An exposed leucine, flanked in sequence by two arginines, sat in the middle of this site, on a sheet rich in charged side chains. The target was the transposase IS204/IS1001/IS1096/IS1165 zinc-finger domain-containing protein from Caldalkalibacillus.

Target sequence: MKTDIRLPLGLPEFTVLKQEITENKVVIQVETMDPPERCPYCGFQELKKHDQRLRRVRDLPIHNRPVYLIIQLKRWHCTNCQEIFDEHLPSVPKSKHQTHRFRKYVFDMCHGVTISYVSRQVHLPYKTGVGHCGWFSR

Starting minibinder, 71 residues: SMAEEGREELLEEFPDEEEMVDEVISMAERIAEKLGITDPESFEETVDIVLDQFMDGNRDFLEEMLANIQQ

This is the structural model for those sequences.
Amino acid sequence: MKTDIRLPLGLPEFTVLKQEITENKVVIQVETMDPPERCPYCGFQELKKHDQRLRRVRDLPIHNRPVYLIIQLKRWHCTNCQEIFDEHLPSVPKSKHQTHRFRKYVFDMCHGVTISYVSRQVHLPYKTGVGHCGWFSR
Amino acid sequence: SMAEEGREELLEEFPDEEEMVDEVISMAERIAEKLGITDPESFEETVDIVLDQFMDGNRDFLEEMLANIQQ
């Protein structure tokens, strides 16, 4: 085990529950460390865990392998206003399946090199790469 | 049911893989039960995650994830 190193994930809201490195990809099971402080609708602080969901999110590649986060996303119930809400993920845009840093990584590659090169580096078809670069530049 | 609809959709994509499809749906149902998933959209995403791991031969990861889920 003398070749093993440990590095911080770099996504501060998450704790790592398990990781799996395969020939083709890295899969990391995560959940948030801290419960929400207040209900986003009424500001009340008495919150109960309601249930959980799985969400798969792309993150920055590691050693040229794509990285997928499997997030155990918690939902909370406010006992004051009875609303149910998803926990907030600072590192992941709402309703998206990529981290902010992955989106920036793709955007920066589009602006520094050809679209053909970007398509090869992120394992996307050439036509898909054109769409991603165009979308991010807008 | 969500499981029957999910099974039918997967069989359309993988018509010759009925045994794998049944295993994927069964695993997704086990995960959904532990997490409290009752809506079709969340169940479909769970099925997609399970399918992706099955296609990569990563069943041990799924079993450990299931064992680590706290209700």

All structures and binding effects here were computed rather than measured, so they could be mistaken.

That leucine, target Leu54, was covered by binder Ile31, Leu35, Ile49 and Met65. Nearby, binder Phe61 lay across the sheet, while several binder carboxylates paired with target lysines and arginines. Each mutant was made from and compared with the baseline, meaning the best design up to that point.

The Ile37Val/Asp39Glu/Glu45Lys/Glu64Lys mutant's predicted engagement with the target faded sharply. Binder Glu45 and Glu64 had formed salt bridges with target Arg55 and Lys18, while binder Ile37 and Asp39 had both met target Arg53. The mutant could not be placed reliably, so its contacts were unknown. Turning two attractive pairs into repulsive ones seemed the likeliest cause, although the milder loop mutations could have contributed.

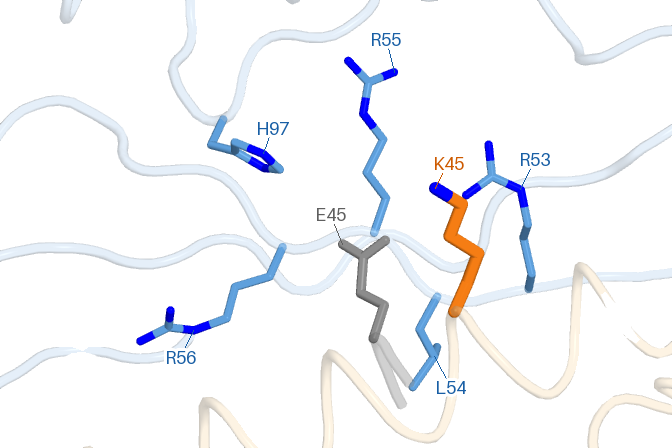
Binder Glu45Lys near target Arg55, Arg56 and His97, with the old side chain gray, the new one orange and target residues blue. The close-ups each come from a single predicted structure, whose polar contacts are dashed; some don't hold up in repeat predictions, and the text doesn't count them.

According to the prediction, Leu35Lys/Ile37Val made the binder much worse at holding the target. Binder Leu35 had rested against target Gln52, Arg53 and Leu54 and shared a backbone hydrogen bond with Gln52. No trustworthy binding mode emerged. Lysine presumably brought unwelcome charge beside a leucine and an arginine, while valine offered that arginine less surface.

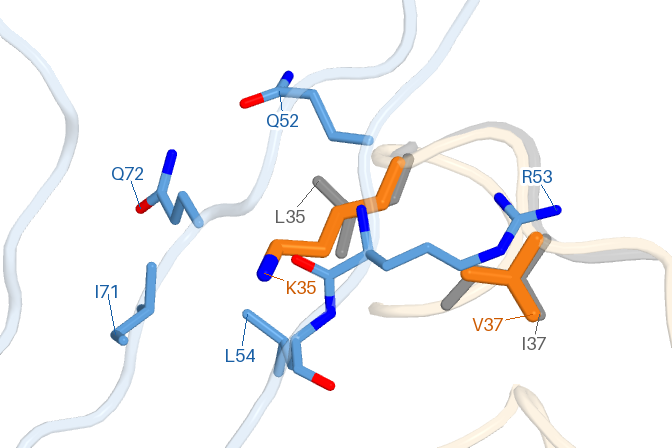
Binder Leu35Lys/Ile37Val, overlaid on the baseline pose, near target Gln52, Arg53 and Leu54.

For Leu35Thr/Asn58Ser, predicted affinity was lower than the baseline's. Binder Thr35 kept the backbone bond to target Gln52 but no longer reached Arg53 or Leu54, and binder Asp39 lost its salt bridge. New hydrogen bonds, including one from binder Ser58 to target Glu20, did not compensate. Threonine was probably too short to replace leucine's nonpolar packing.

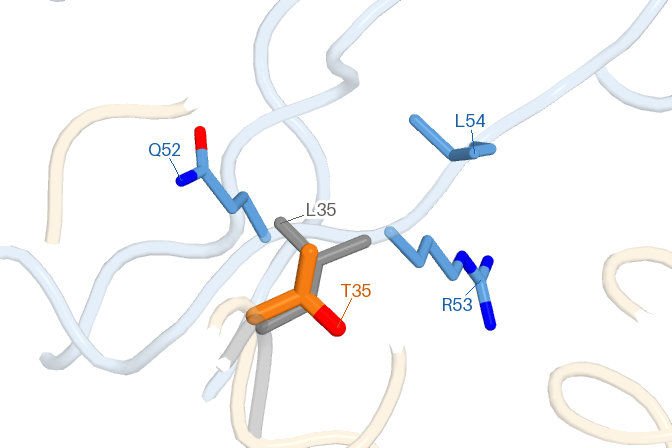
Binder Leu35Thr beside target Gln52, Arg53 and Leu54.

Leu51His/Gln53Leu appeared to improve modelled binding, and this mutant became the baseline. Binder Gln53 had only grazed target Lys25, Val27 and Ile70, whereas Leu53 settled against Val27. Binder Met65 and Asn68 gained hydrogen bonds to target Gln29, and binder Phe61 traded target Ile70 for Gln19. Binder position 51 had no lasting contact either way, so matching a nonpolar side chain to an exposed valine was the more plausible explanation, though it was not isolated.

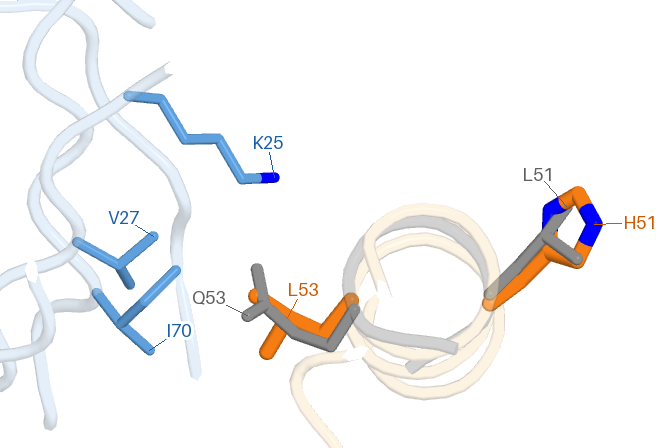
Binder Gln53Leu and Leu51His, with target Lys25, Val27 and Ile70.

With Ile37Leu/Met65Gln in place, the binder was predicted to fall far short of the baseline. Binder Met65 had lain against target Gln29 and Ile70, and binder Ile37 against target Arg53. The new complex was too uncertain to read. Glutamine has roughly methionine's length, but its amide may have been a poor partner for isoleucine.

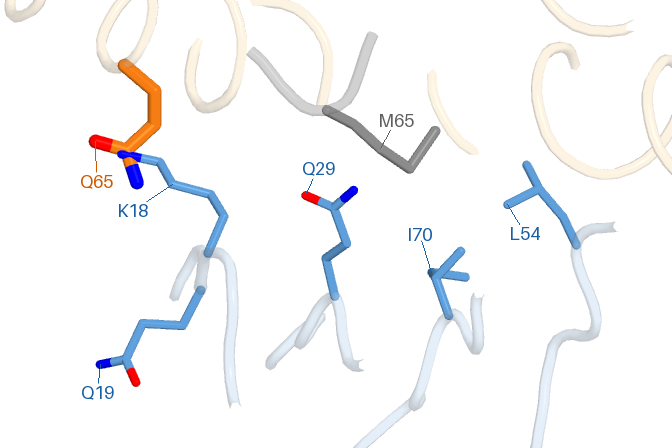
Binder Met65Gln, overlaid on the baseline pose, near target Gln29, Leu54 and Ile70.

The Ile31Phe/Phe61Ile/Met65His/Ile69His mutant's computed engagement dropped steeply, leaving no dependable pose. Three packing residues changed at once: binder Ile31 had covered target Leu54, binder Phe61 had spanned target Lys18, Gln19, Glu20 and Val27, and binder Met65 had met target Ile70. Altered shape and added polarity could both have spoiled the fit.

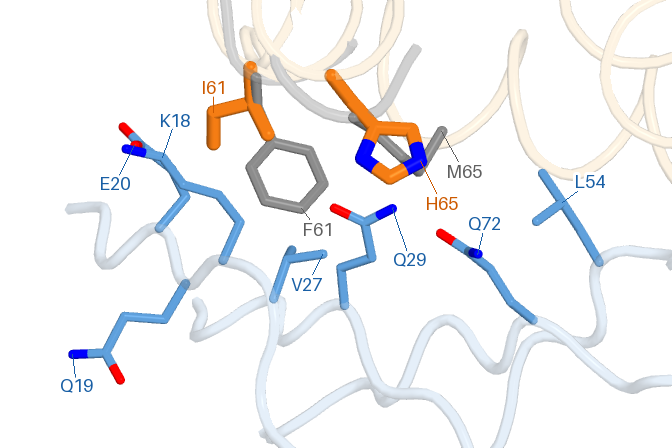
Binder Met65His and Phe61Ile, overlaid on the baseline pose, near target Lys18, Val27 and Gln29.

By the prediction, Glu45Tyr/Met65Tyr/Asn68His/Ile69Tyr left the binder far less able to hold the target. Binder Met65 and Asn68 had both hydrogen bonded to target Gln29, while binder Glu45 and Ile69 made only glancing contacts in this baseline. Three new rings near target Gln29 may have crowded the interface, but there was no reliable structure to confirm it.

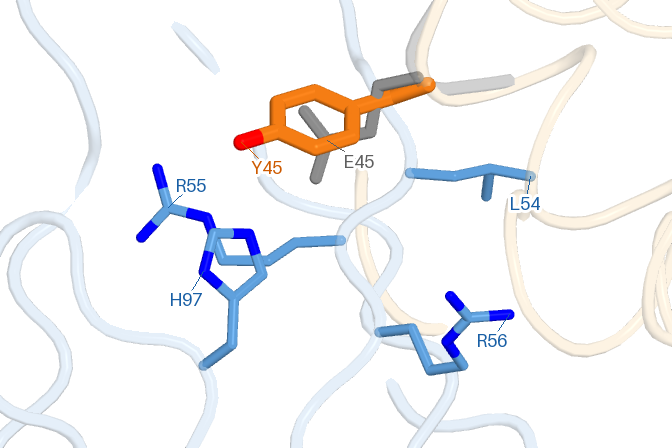
Binder Glu45Tyr, overlaid on the baseline pose, near target Arg55, Arg56 and His97.

For Ile37Thr/Val50Ile, predicted affinity was higher than the baseline's, and both mutations were carried forward. Binder residue 37 exchanged packing against target Arg53 for a hydrogen bond to the backbone of target Gln52. Binder Glu45 gained a bond to the backbone of target Arg56, although binder Asp39 came close to the like-charged target Asp51. Threonine keeps isoleucine's branching and adds a hydroxyl, which plausibly suited exposed strand backbone. Binder Ile50 stayed off the interface but might have helped internally.

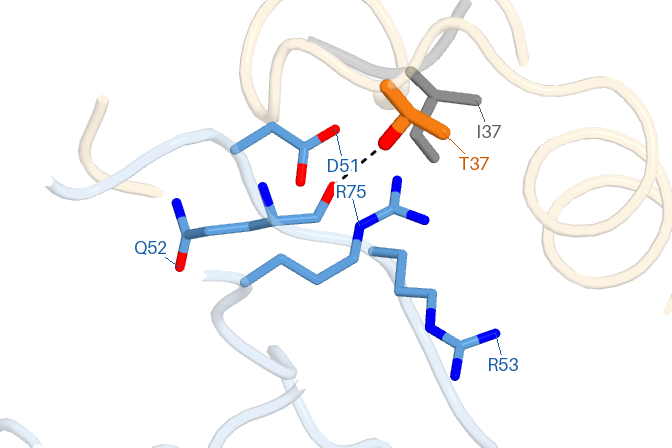
Binder Ile37Thr near target Asp51, Gln52, Arg53 and Arg75.

Gly36Lys/Asp56Trp appeared to impair modelled binding severely. Binder Trp56 lay against target Lys25 and Val27, but the aspartate's salt bridge to Lys25 was gone, as was a hydrogen bond from binder Glu45 to target His97. Binder residue 36 merely brushed target Asp51 before and after. The lost charge pair may have outweighed the added packing, or the loop may have needed glycine's flexibility.

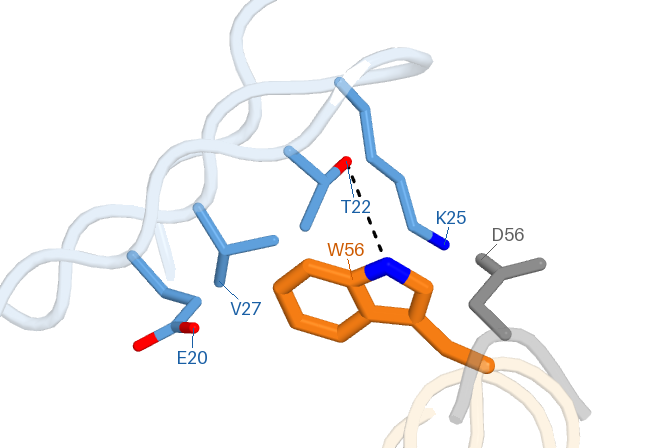
Binder Asp56Trp near target Glu20, Thr22, Lys25 and Val27.

Carrying Glu64Thr/Met65Arg, the binder badly underperformed the baseline in the prediction and found no convincing position. Threonine could not reproduce binder Glu64's salt bridge with target Lys18, and arginine put a charge where methionine had covered target Ile70. Either could have been costly on so basic a surface.

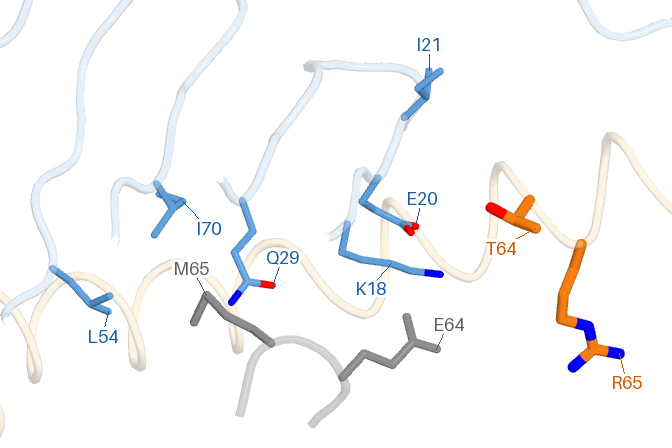
Binder Met65Arg and Glu64Thr, overlaid on the baseline pose, near target Lys18, Gln29 and Ile70.

The Leu35Arg/Glu45Lys/Phe61Leu/Glu64Lys mutant's expected engagement weakened greatly, and its contacts could not be assigned. Binder Glu45 had touched target Arg55, Arg56 and His97, and binder Glu64 had paired with target Lys18. Three new positive charges facing basic residues suggested repulsion, compounded by disturbed packing at binder positions 35 and 61.

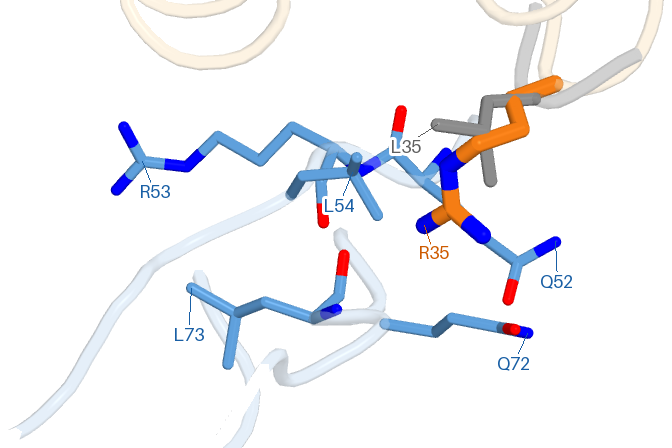
Binder Leu35Arg, overlaid on the baseline pose, near target Gln52, Arg53 and Leu54.

According to the prediction, Leu35Pro/Met65Ile made the binder's hold much poorer, with no credible docked arrangement. Both replacements were nonpolar, so that property alone was not enough. Proline lacks an amide hydrogen and could have distorted the helix where binder Leu35 met the backbone of target Gln52. Branched isoleucine may have lacked methionine's reach toward target Gln29 and Ile70.

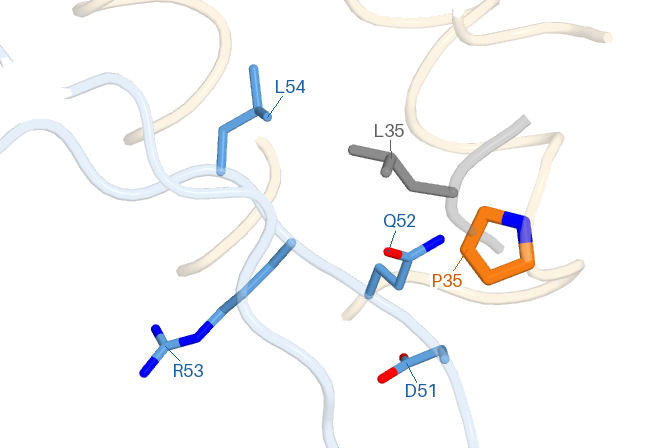
Binder Leu35Pro, overlaid on the baseline pose, near target Asp51, Gln52, Arg53 and Leu54.

For Asp52Glu/Leu53Ile/Phe61His/Gln70Ser, computed affinity was far below the baseline's. Binder Asp52 had paired with target Arg56, binder Leu53 and Phe61 had shared target Val27, and the backbone of binder Gln70 had bonded to target Gln52. The mutant's placement was uncertain. Even conservative swaps change reach and branching, and a polar histidine might have further weakened the cover over that valine.

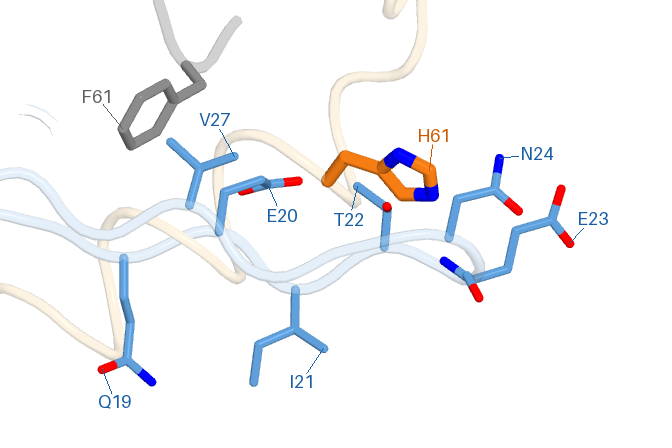
Binder Phe61His, overlaid on the baseline pose, near target Gln19, Glu20 and Val27.

Ser42Glu/His51Leu/Asn58Asp/Ile69Leu appeared to damage predicted binding heavily. Of these binder residues, only Ser42 had made a firm contact, with target Arg53, so the old contacts explained little, and the new ones were unresolved. Possibly glutamate was too large there, or binder Asp58 was repelled by target Glu20. Extra negative charge was evidently no guarantee of improvement.

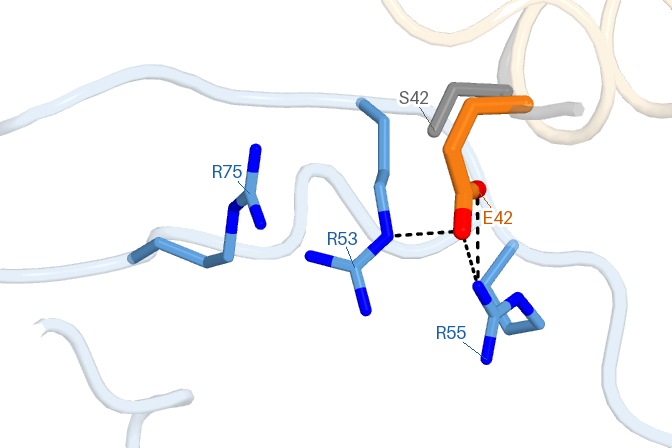
Binder Ser42Glu near target Arg53, Arg55 and Arg75.

With Thr37Val/Phe61Leu/Asn68Gly/Ile69Val in place, the binder was predicted to trail the baseline by a wide margin. Binder Val37 leaned on target Arg53 but lost threonine's hydrogen bond, and binder Leu61 kept most of phenylalanine's neighbors except target Gln19. Binder Ile31 also left target Leu54, and binder Glu64 lost its bridge to target Lys18. Despite new hydrogen bonds to target Glu20, these scattered losses suggested a shifted interface, perhaps helped along by glycine loosening the helix.

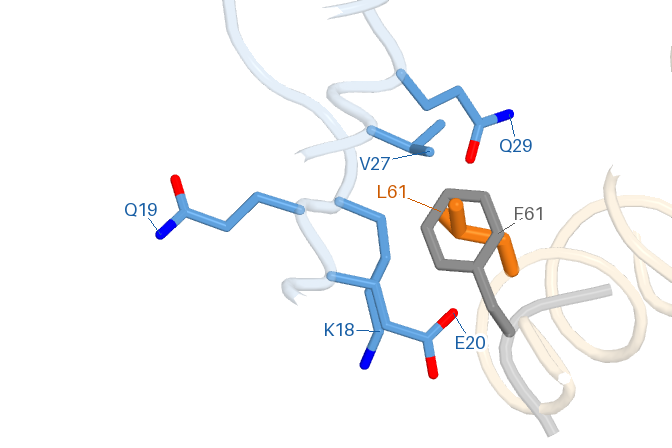
Binder Phe61Leu near target Lys18, Gln19, Glu20 and Val27.

The Glu18Pro/Glu33Lys/Phe54Ile/Leu62Ala mutant's predicted engagement intensified, and it became the baseline. None of these binder positions held a steady target contact before or after. Elsewhere, binder Asn58 gained a hydrogen bond to target Glu20, and binder Met65 reached target Leu54 while giving up its backbone bond to target Gln29. The helices may have repacked, but the contacts did not establish a cause.

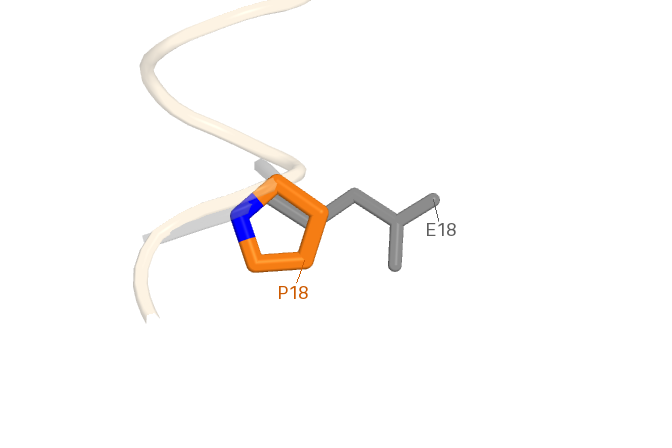
Binder Glu18Pro, with no target residue close enough to draw.

That mutant was the best design overall, predicted to bind far better than the start. It carried Glu18Pro/Glu33Lys/Ile37Thr/Val50Ile/Leu51His/Gln53Leu/Phe54Ile/Leu62Ala, and its interface was modelled with confidence.

Final sequence: SMAEEGREELLEEFPDEPEMVDEVISMAERIAKKLGTTDPESFEETVDIIHDLIMDGNRDFAEEMLANIQQ

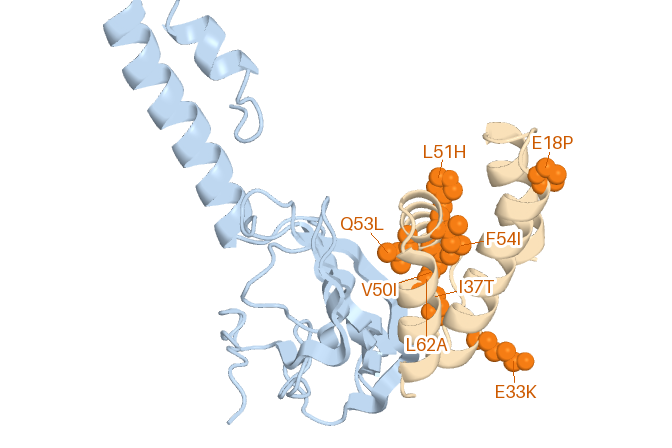
The final complex, with the target pale blue, the binder pale orange and side chains that differ from the start as orange spheres.

Taken together, the predictions favored a closely fitted nonpolar center: binder Ile31, Leu35, Ile49 and Met65 around target Leu54, with binder Leu53 and the aromatic Phe61 over target Val27. At the edge, they favored a small hydrogen-bonding threonine at binder position 37. They also favored keeping acids at binder positions 45, 52, 56 and 64, opposite target Arg55, Arg56, Lys25 and Lys18 respectively.

The changes to avoid were positive charges facing that basic rim, loss of its salt bridges, and polar or reshaped side chains in the center. Every mutant that replaced binder Leu35, Phe61 or Met65 was predicted to do worse. Since mutations always came in groups, these preferences remained inferences from recurring patterns.